Designing a minibinder against an archaeal Roadblock/LAMTOR2 domain

The target is a Roadblock/LAMTOR2 domain-containing protein from Methanomicrobiales. Its site consists of an exposed strand edge, a helical surface beside it and the adjoining loops.

Target sequence: MLKQILNKFLILHDVQAAIVIQENGEIIQSMKSGIMIKEELQEVIATIMLDSKKTAAQFGNASLSMVFVEFSDHFLILGPVMEEFYLVVIAKNTANIGQITYEMKKNQDAIVSLL

The starting design is a minibinder of 69 residues: DDDDDRLVRIRLRLVFEDEDGEIIDLRGSVVVPASEPFEALLRRLDSDVTFTDPDGNTYEMRFTFVVLD

A model of the two together, with the target as the first chain:
């Protein structure tokens, strides 16, 4: 199930949340460890995703591959899963970004199969 | 709002793949007032973010953070 797949991210060092979210900001599934996802954050995530897609369109309709947002001692990584759906991982800035992005790509097809 | 004197830097990295399969890797940042670090993403911000690619080319893009006042 989708929760089991998302839990694979929470066992990674310093990862605090894994979220499957729609482009409109609607959360499909979230798993978290010690972090609260405020409703306003959903809207900010959606806006970042849309603005990033608009940016990609300026480069010949380039495809969005990954978005990294670093703020304070945390970062947020957004990756596409399929049309209109994104995987978002929130972690401390001490986390292993390469490990996280590898797991995001590795589990992409499994997440798609459950949507 | 009394805690809003703090400034927090938000760093952005956008990675795209163009139609020819070439990777476009853009980096930018913006500084916002925030009462606490995590809320920096919750501030209303209509900002022009200057992105830079590895070759030093710059691109300005408007990013909107949506925050309830």
């Amino acid at each position: 199930m989708l929760k089991q797949i998302l839990n694979k991210f929470l066992i990674l060092h310093d990862v605090q949340a894994a979220i499957v979210i729609q482009e409109n900001g609607e959360i499909i599934q979230s798993m978290k460890s010690g972090i609260m996802i405020k409703e306003e954050l959903q809207e900010v995530i959606a806006t970042i995703m849309l603005d990033s897609k608009k940016t990609a369109a300026q480069f010949g309709n380039a495809s969005l591959s990954m978005v990294f947002v670093e703020f304070s001692d945390h970062f947020l990584i957004l990756g596409p899963v399929m049309e209109e759906f994104y995987l978002v991982v929130i972690a401390k800035n001490t986390a292993n970004i390469g490990q996280i992005t590898y797991e995001m790509k590795k589990n992409q097809d499994a997440i798609v199969s459950l949507l | 709002d009394d805690d809003d004197d703090r400034l927090v830097r938000i760093r952005l990295r956008l990675v795209f793949e163009d139609e020819d399969g070439e990777i476009i890797d853009l980096r930018g940042s913006v500084v916002v007032p925030a009462s606490e670090p995590f809320e920096a993403l919750l501030r209303r911000l209509d900002s022009d973010v200057t992105f830079t690619d590895p070759d030093g080319n710059t691109y300005e893009m408007r990013f909107t953070f949506v925050v309830l006042d």

The binder's first strand pairs with the target's strand through backbone hydrogen bonds, from target Ser63 to Glu70. Binder Phe16 lies among target Thr55, Ala56, Phe59 and Leu64, while the binder's helix meets target Phe71. All structures and binding effects here come from computation, and none has been checked by experiment. Each mutant is built on, and compared with, the template, meaning the best design so far. Replacements always refer to the binder.

The first mutant, D1S + F38Y, is predicted to bind about as well as the starting design. Binder residue 1 has no lasting contact with the target in either form. On the helix, binder Phe38 rests against target Phe71, whereas the tyrosine finds no steady partner. Neither replacement is kept.

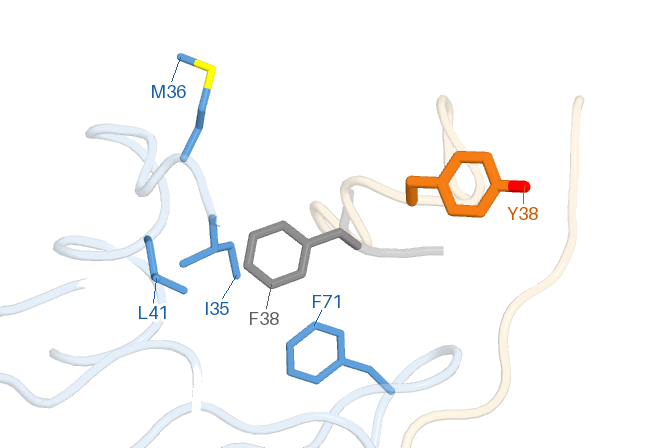
F38Y beside target Ile35, Met36, Leu41 and Phe71, with the old side chain gray, the new one orange and target residues blue. Dashes in these pictures mark polar contacts in a single prediction; only those that persist from model to model count as bonds in the text.

R11V + F63H also makes little difference in silico. Binder residue 11 loses its side-chain contact with target Glu70 but keeps the backbone hydrogen bond, which valine can make as well as arginine. In a binder loop, His63 lies against target Asp51, as the phenylalanine does, and adds a hydrogen bond. The template stays.

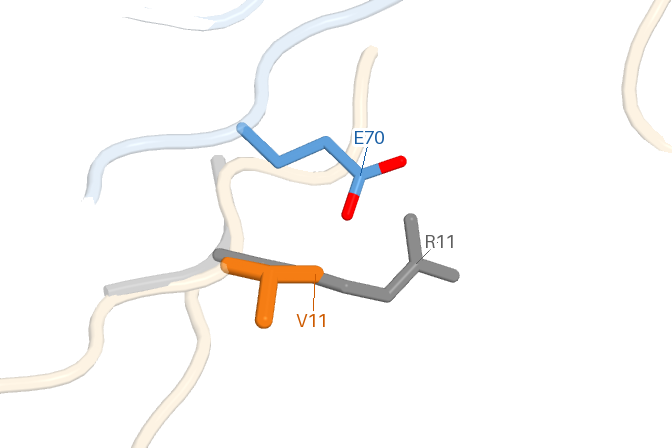
R11V next to target Glu70.

For E36L + L41E, the calculation is again neutral. Binder loop residue 36 has no steady contact before or after, and helix residue 41 gives up its contact with target Phe71. That contact seems to contribute little in this template, which remains in place.

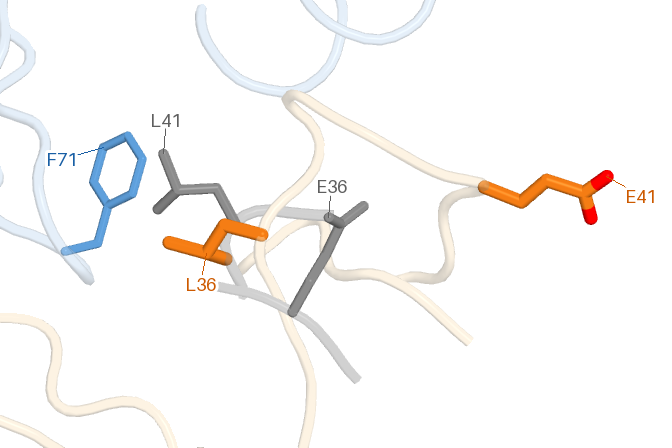
L41E and E36L with target Phe71, the old binder overlaid on the new pose.

I24V + F63I underperforms in silico. On the binder's second strand, Val24 still reaches target Phe59. Binder Ile63, however, only grazes target Asp51, although neighboring binder Thr64 gains a hydrogen bond to it. Since histidine is tolerated at 63, a flat ring may fit better than a branched chain, but the shorter residue 24 could share the blame.

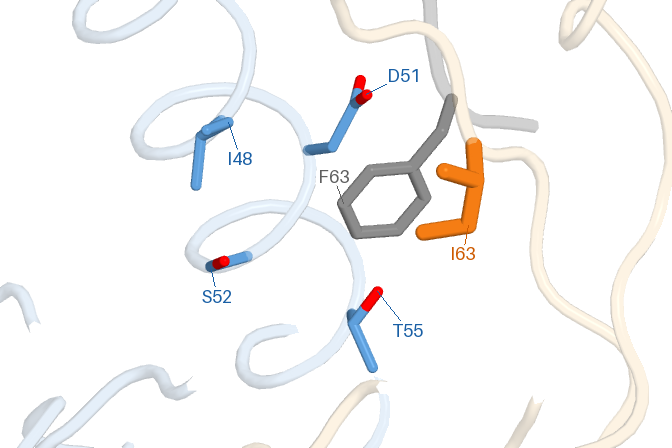
F63I among target Ile48, Asp51, Ser52 and Thr55.

With F16Y + P37E + F65V, the result is a large predicted gain. Binder Tyr16 keeps the phenylalanine's contacts and extends to target Ser63. On the binder's helix, Pro37 only skims the target, whereas Glu37 lies against target Phe71 and hydrogen-bonds to the side chain and backbone of target Ser72, despite the like charge of target Asp73 nearby. Binder Val65 brushes target Thr47.

Elsewhere, binder Val8, Ile10 and Phe38 gain contacts with target Ser72, Phe71 and Lys38 respectively, while binder Leu14 and Met61 lose theirs with target Thr55 and Gln58. Firmer seating at both ends of the paired strand could explain the gain, though no single replacement can take the credit. This mutant becomes the template.

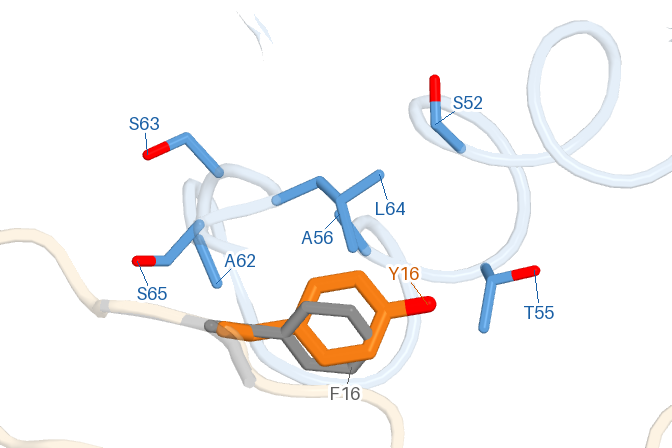
F16Y with target Ser52, Thr55, Ala56, Ser63 and Leu64.

R9I + E17Y + F38T is strongly disfavored by the calculation, which cannot place the mutant reliably. In the template, binder Arg9 hardly reaches target Glu70, and binder Glu17 pairs with target Ser63 through its backbone. Binder Phe38 now nestles among target Lys38, Glu40, Leu41, Phe71 and His74. Threonine is probably too small to fill that space, though the other replacements may also matter.

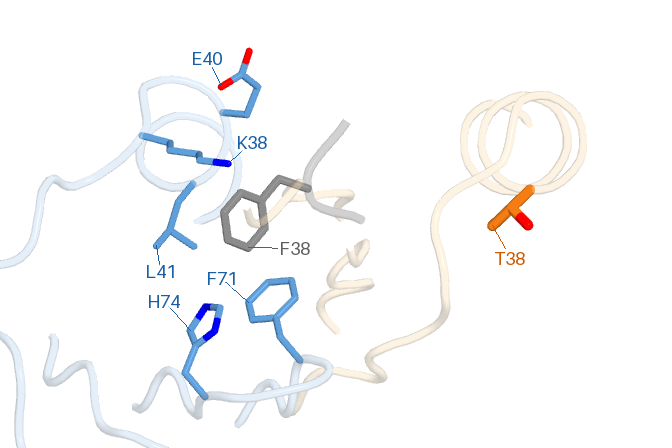
F38T overlaid on the template's pose, with target Lys38, Glu40, Leu41, Phe71 and His74.

E37V + E39S + M61Q is expected to hurt binding. Binder Val37 still touches target Phe71 and Ser72 but cannot make the glutamate's hydrogen bonds. Binder Ser39 removes a like-charge pairing with target Glu40, yet makes only glancing contacts. On the fourth strand, binder Gln61 trades contact with target Phe59 for Lys54 and a hydrogen bond to the backbone of target Thr55. The lost bonds to Ser72 are one plausible cause.

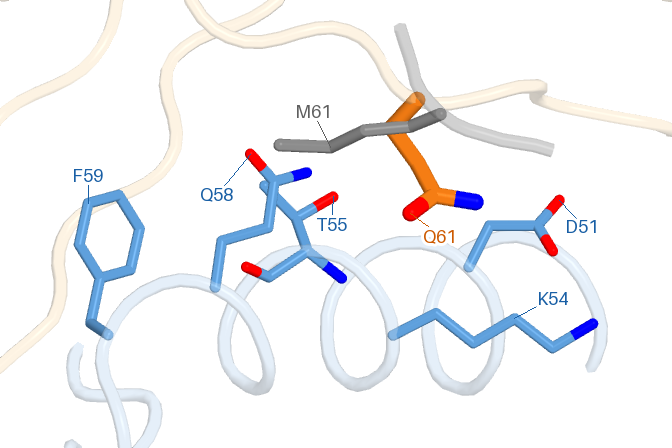
M61Q near target Asp51, Lys54, Thr55, Gln58 and Phe59.

E19K + E39M brings a large predicted loss and leaves no dependable model of the complex. In the template, binder loop residue Glu19 hydrogen-bonds to target Asn61, and reversing its charge may disrupt that bond. Methionine at binder position 39 would remove a repulsion with target Glu40, but any benefit is not enough.

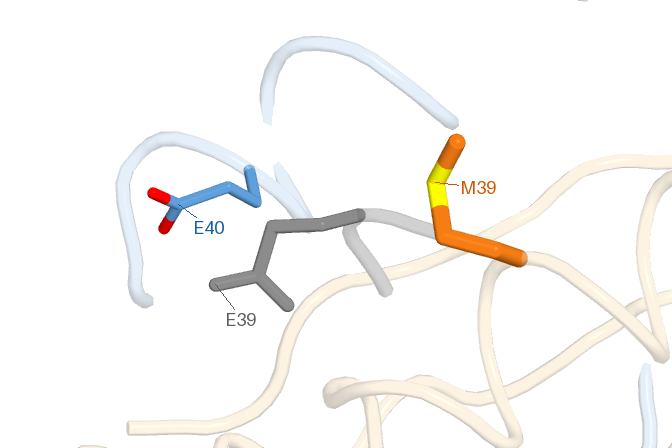
E39M overlaid on the template's pose, beside target Glu40.

V8L + L12G falls far below the template in silico, with its placement uncertain. Both positions lie on the pairing strand, where binder Val8 touches target Ser72 and binder Leu12 touches target Val69. Glycine removes a hydrophobic side chain and makes a strand more flexible, so it may weaken both the fold and the interface.

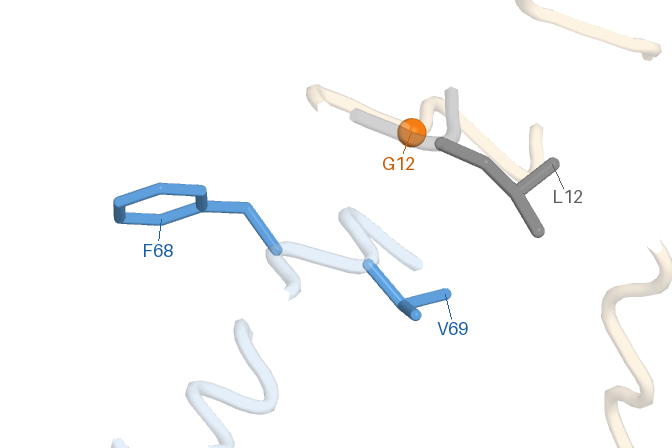
L12G overlaid on the template's pose, near target Phe68 and Val69.

The calculation heavily disfavors L26E + L42F + R62M and settles on no trustworthy arrangement. In the template, binder Leu26 rests on target Phe59, binder Leu42 meets target Glu43 and Val44, and binder Arg62 just reaches target Asp51. A charge against the Phe59 ring or excess bulk between the helices could each be costly.

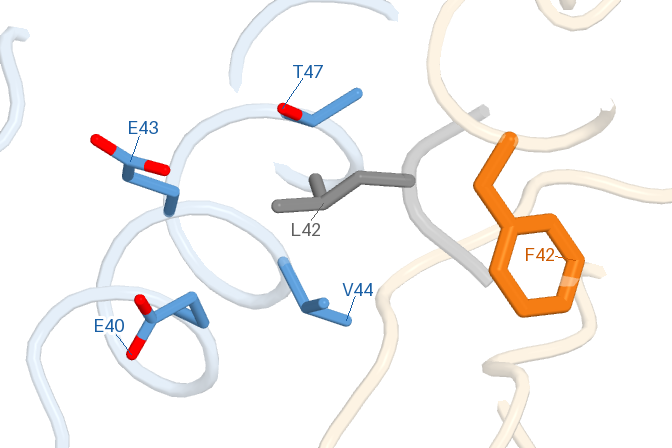
L42F overlaid on the template's pose, with target Glu40, Glu43, Val44 and Thr47.

For R13L + L14W, the predicted loss is large. Binder Leu13 preserves the backbone pairing and side-chain contact with target Phe68. Binder Trp14 keeps target Val67, reaches target Ile48 and hydrogen-bonds to target Ser52. Meanwhile, binder Tyr16 and Met61 both lose target Phe59. The bulky indole may gain local contacts at the expense of its neighbors' fit.

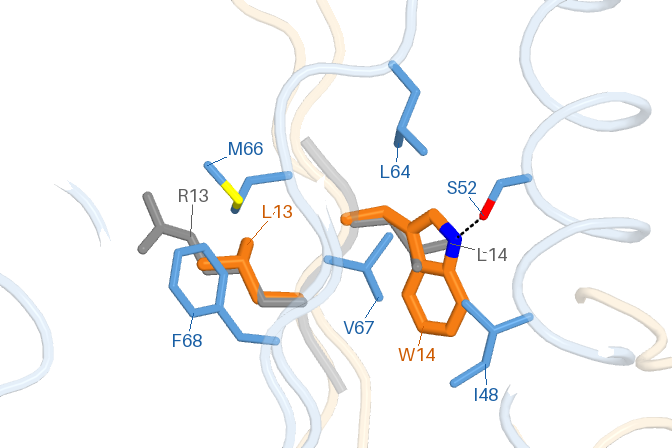
L14W and R13L with target Ile48, Ser52, Val67 and Phe68.

E19V + L41R is expected to hurt badly. Binder Val19 loses the hydrogen bond to target Asn61, and binder Arg41 loses the leucine's contacts with target Val44 and Phe71. Binder Tyr16 also parts from target Phe59, and a new salt bridge between binder Arg44 and target Glu43 does not compensate. A charge at 41 is tolerated in the starting design, so the cost may lie at 19, or in the closer fit of Leu41 in this template.

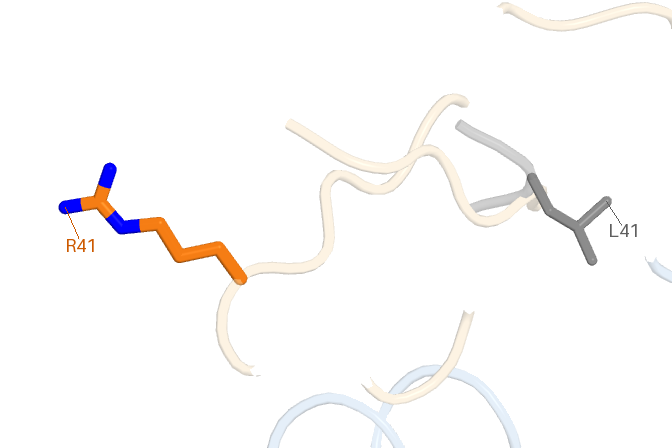
L41R with the old binder overlaid on the new pose and no target residue near enough to be drawn.

E17L + F63N underperforms by a wide margin in silico, and its binding mode is unresolved. Binder Phe63 in the template covers target Thr47, Ile48 and Asp51, a surface that a small, polar asparagine would probably cover poorly. Binder residue 17 pairs with target Ser63 through its backbone, so the contacts do not show what leucine would cost there.

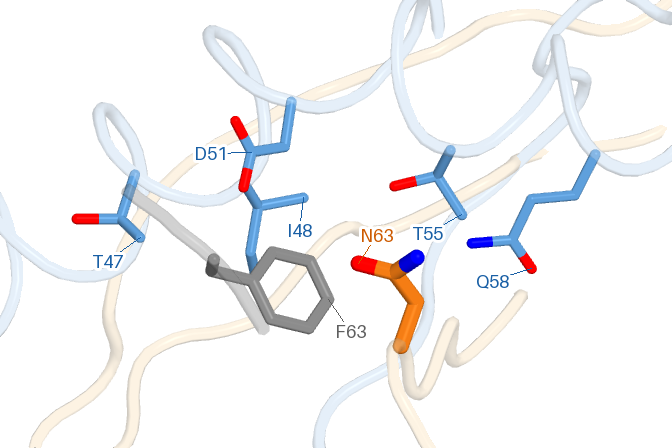
F63N overlaid on the template's pose, with target Thr47, Ile48, Asp51, Thr55 and Gln58.

V15N + E39P produces a steep predicted loss. Binder Val15 pairs with the backbone of target Ser65 and Met66, whereas Asn15 pairs with target Ser63. The binder shifts, and its Arg9 takes over from Arg11 in bonding to target Glu70, suggesting a slipped strand register. Binder Pro39 touches target Leu41 instead of Glu40. Asparagine is a poorer strand former than valine, and proline may alter the helix, so either could promote the shift.

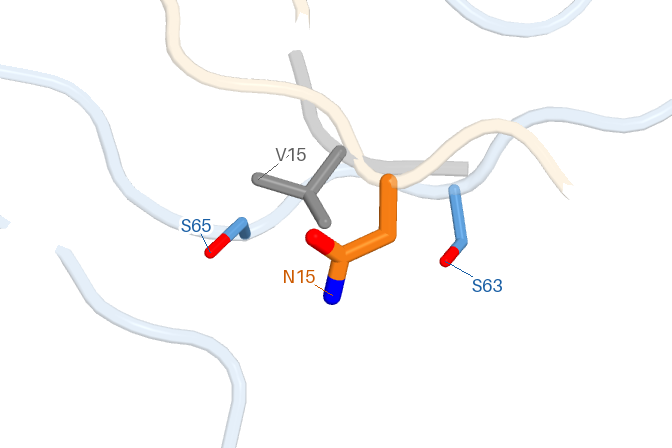
V15N near target Ser63 and Ser65, the old binder overlaid on the new pose.

Y16N + Y59W is strongly disfavored by the calculation. Binder Asn16 retains only target Ala56 from the broad patch that the tyrosine covers. On the fourth strand, binder Trp59 touches target Phe59 just as Tyr59 does. Losing the ring at 16 is the likelier cause, although the pair is not separated.

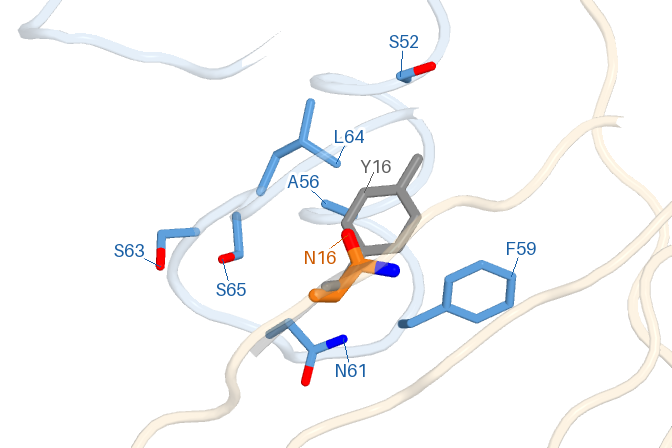
Y16N with target Ser52, Ala56, Phe59, Ser63 and Leu64.

F38Y + D69N outperforms the template in silico. Binder Tyr38 keeps the phenylalanine's contacts, adds target Val44 and hydrogen-bonds to target His74. Terminal binder residue 69 only brushes target Glu39 in either form, though asparagine removes a negative charge near it. Binder Met61 and Thr64 lose contact with target Phe59 and Leu50 respectively.

F38Y brings no predicted gain when paired with D1S in the starting design. The intervening replacements may have positioned the ring so that its hydroxyl finds a partner, but D69N may also contribute. Both replacements are carried into the new template.

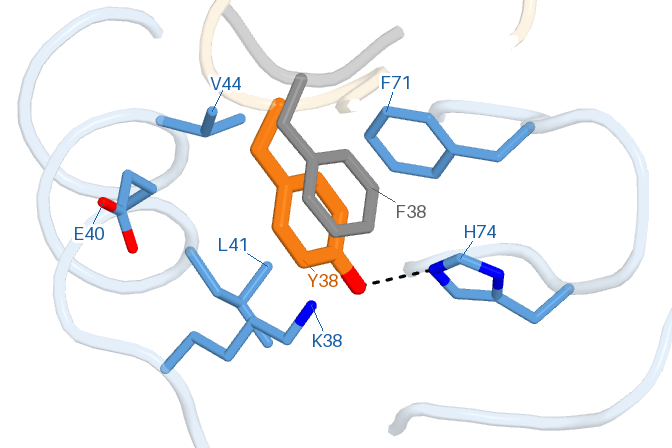
F38Y among target Lys38, Glu40, Leu41, Val44, Phe71 and His74.

D2P + M61R + V67T leaves predicted binding essentially unchanged. Binder residue 2 stays clear of the target, and residue 67 still only skims target Glu43. Binder Arg61 adds a salt bridge to target Asp51 and hydrogen bonds to target Thr55 and Gln58, while binder Thr64 loses its backbone bond to Asp51. That exchange, and the cost of taking polar groups out of water, may offset the new bonds. The template is retained.

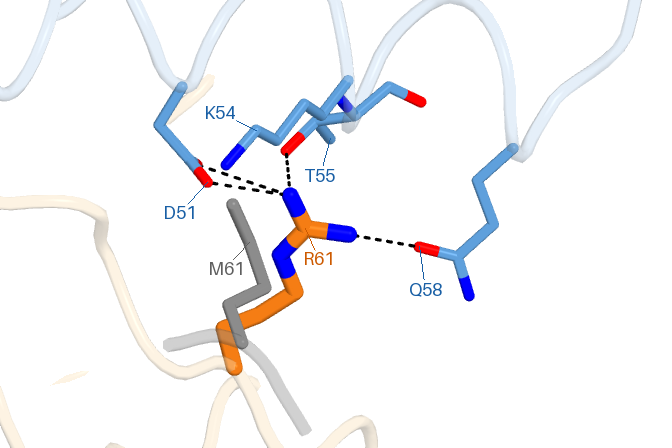
M61R with target Asp51, Lys54, Thr55 and Gln58.

The best design overall is therefore F16Y + P37E + F38Y + F65V + D69N. It has a confidently modeled interface and far outperforms the starting design in silico.

Final sequence: DDDDDRLVRIRLRLVYEDEDGEIIDLRGSVVVPASEEYEALLRRLDSDVTFTDPDGNTYEMRFTVVVLN

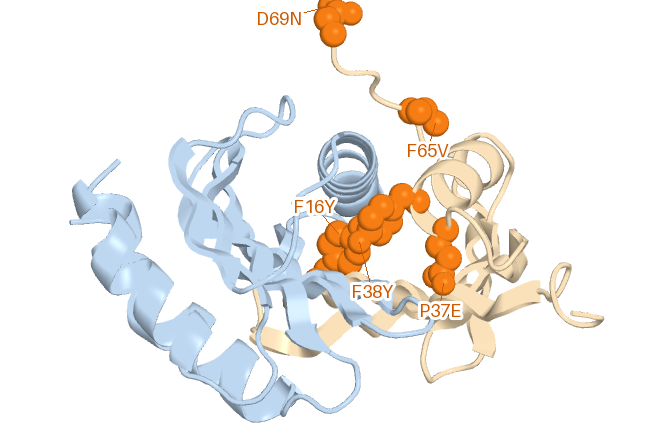
The final complex, with the target pale blue, the binder pale orange and the side chains that differ from the start as orange spheres.

The predictions favor a binder that pairs in register with the target's strand, using the backbone of binder residues 11, 13, 15 and 17, with hydrophobic side chains of moderate size at 12, 14 and 15. At one end, they favor an aromatic residue at binder position 16. In the final model, Tyr16 covers the patch around target Ala56, Phe59 and Leu64 and hydrogen-bonds to the backbone of target Ser52. Nearby, binder Ile24, Leu26 and Tyr59 surround target Phe59, and binder Glu19 bonds to target Asn61.

At the other end, the favored combination is binder Glu37, hydrogen-bonding to target Ser72, and binder Tyr38, lying against target Phe71 and bonding to target His74. Along the target's helix, it includes leucines at binder positions 41 and 42 and a ring at 63, over target Thr47, Ile48 and Asp51.

Because the replacements come in groups, these preferences are inferences. The calculation argues for avoiding small side chains at binder positions 16, 38 and 63, glycine or asparagine in the pairing strand, extra bulk at 14 and 42, a charge at 26, and loss of the glutamates at 19 and 37. New polar contacts appear worthwhile only when the surrounding fit is preserved.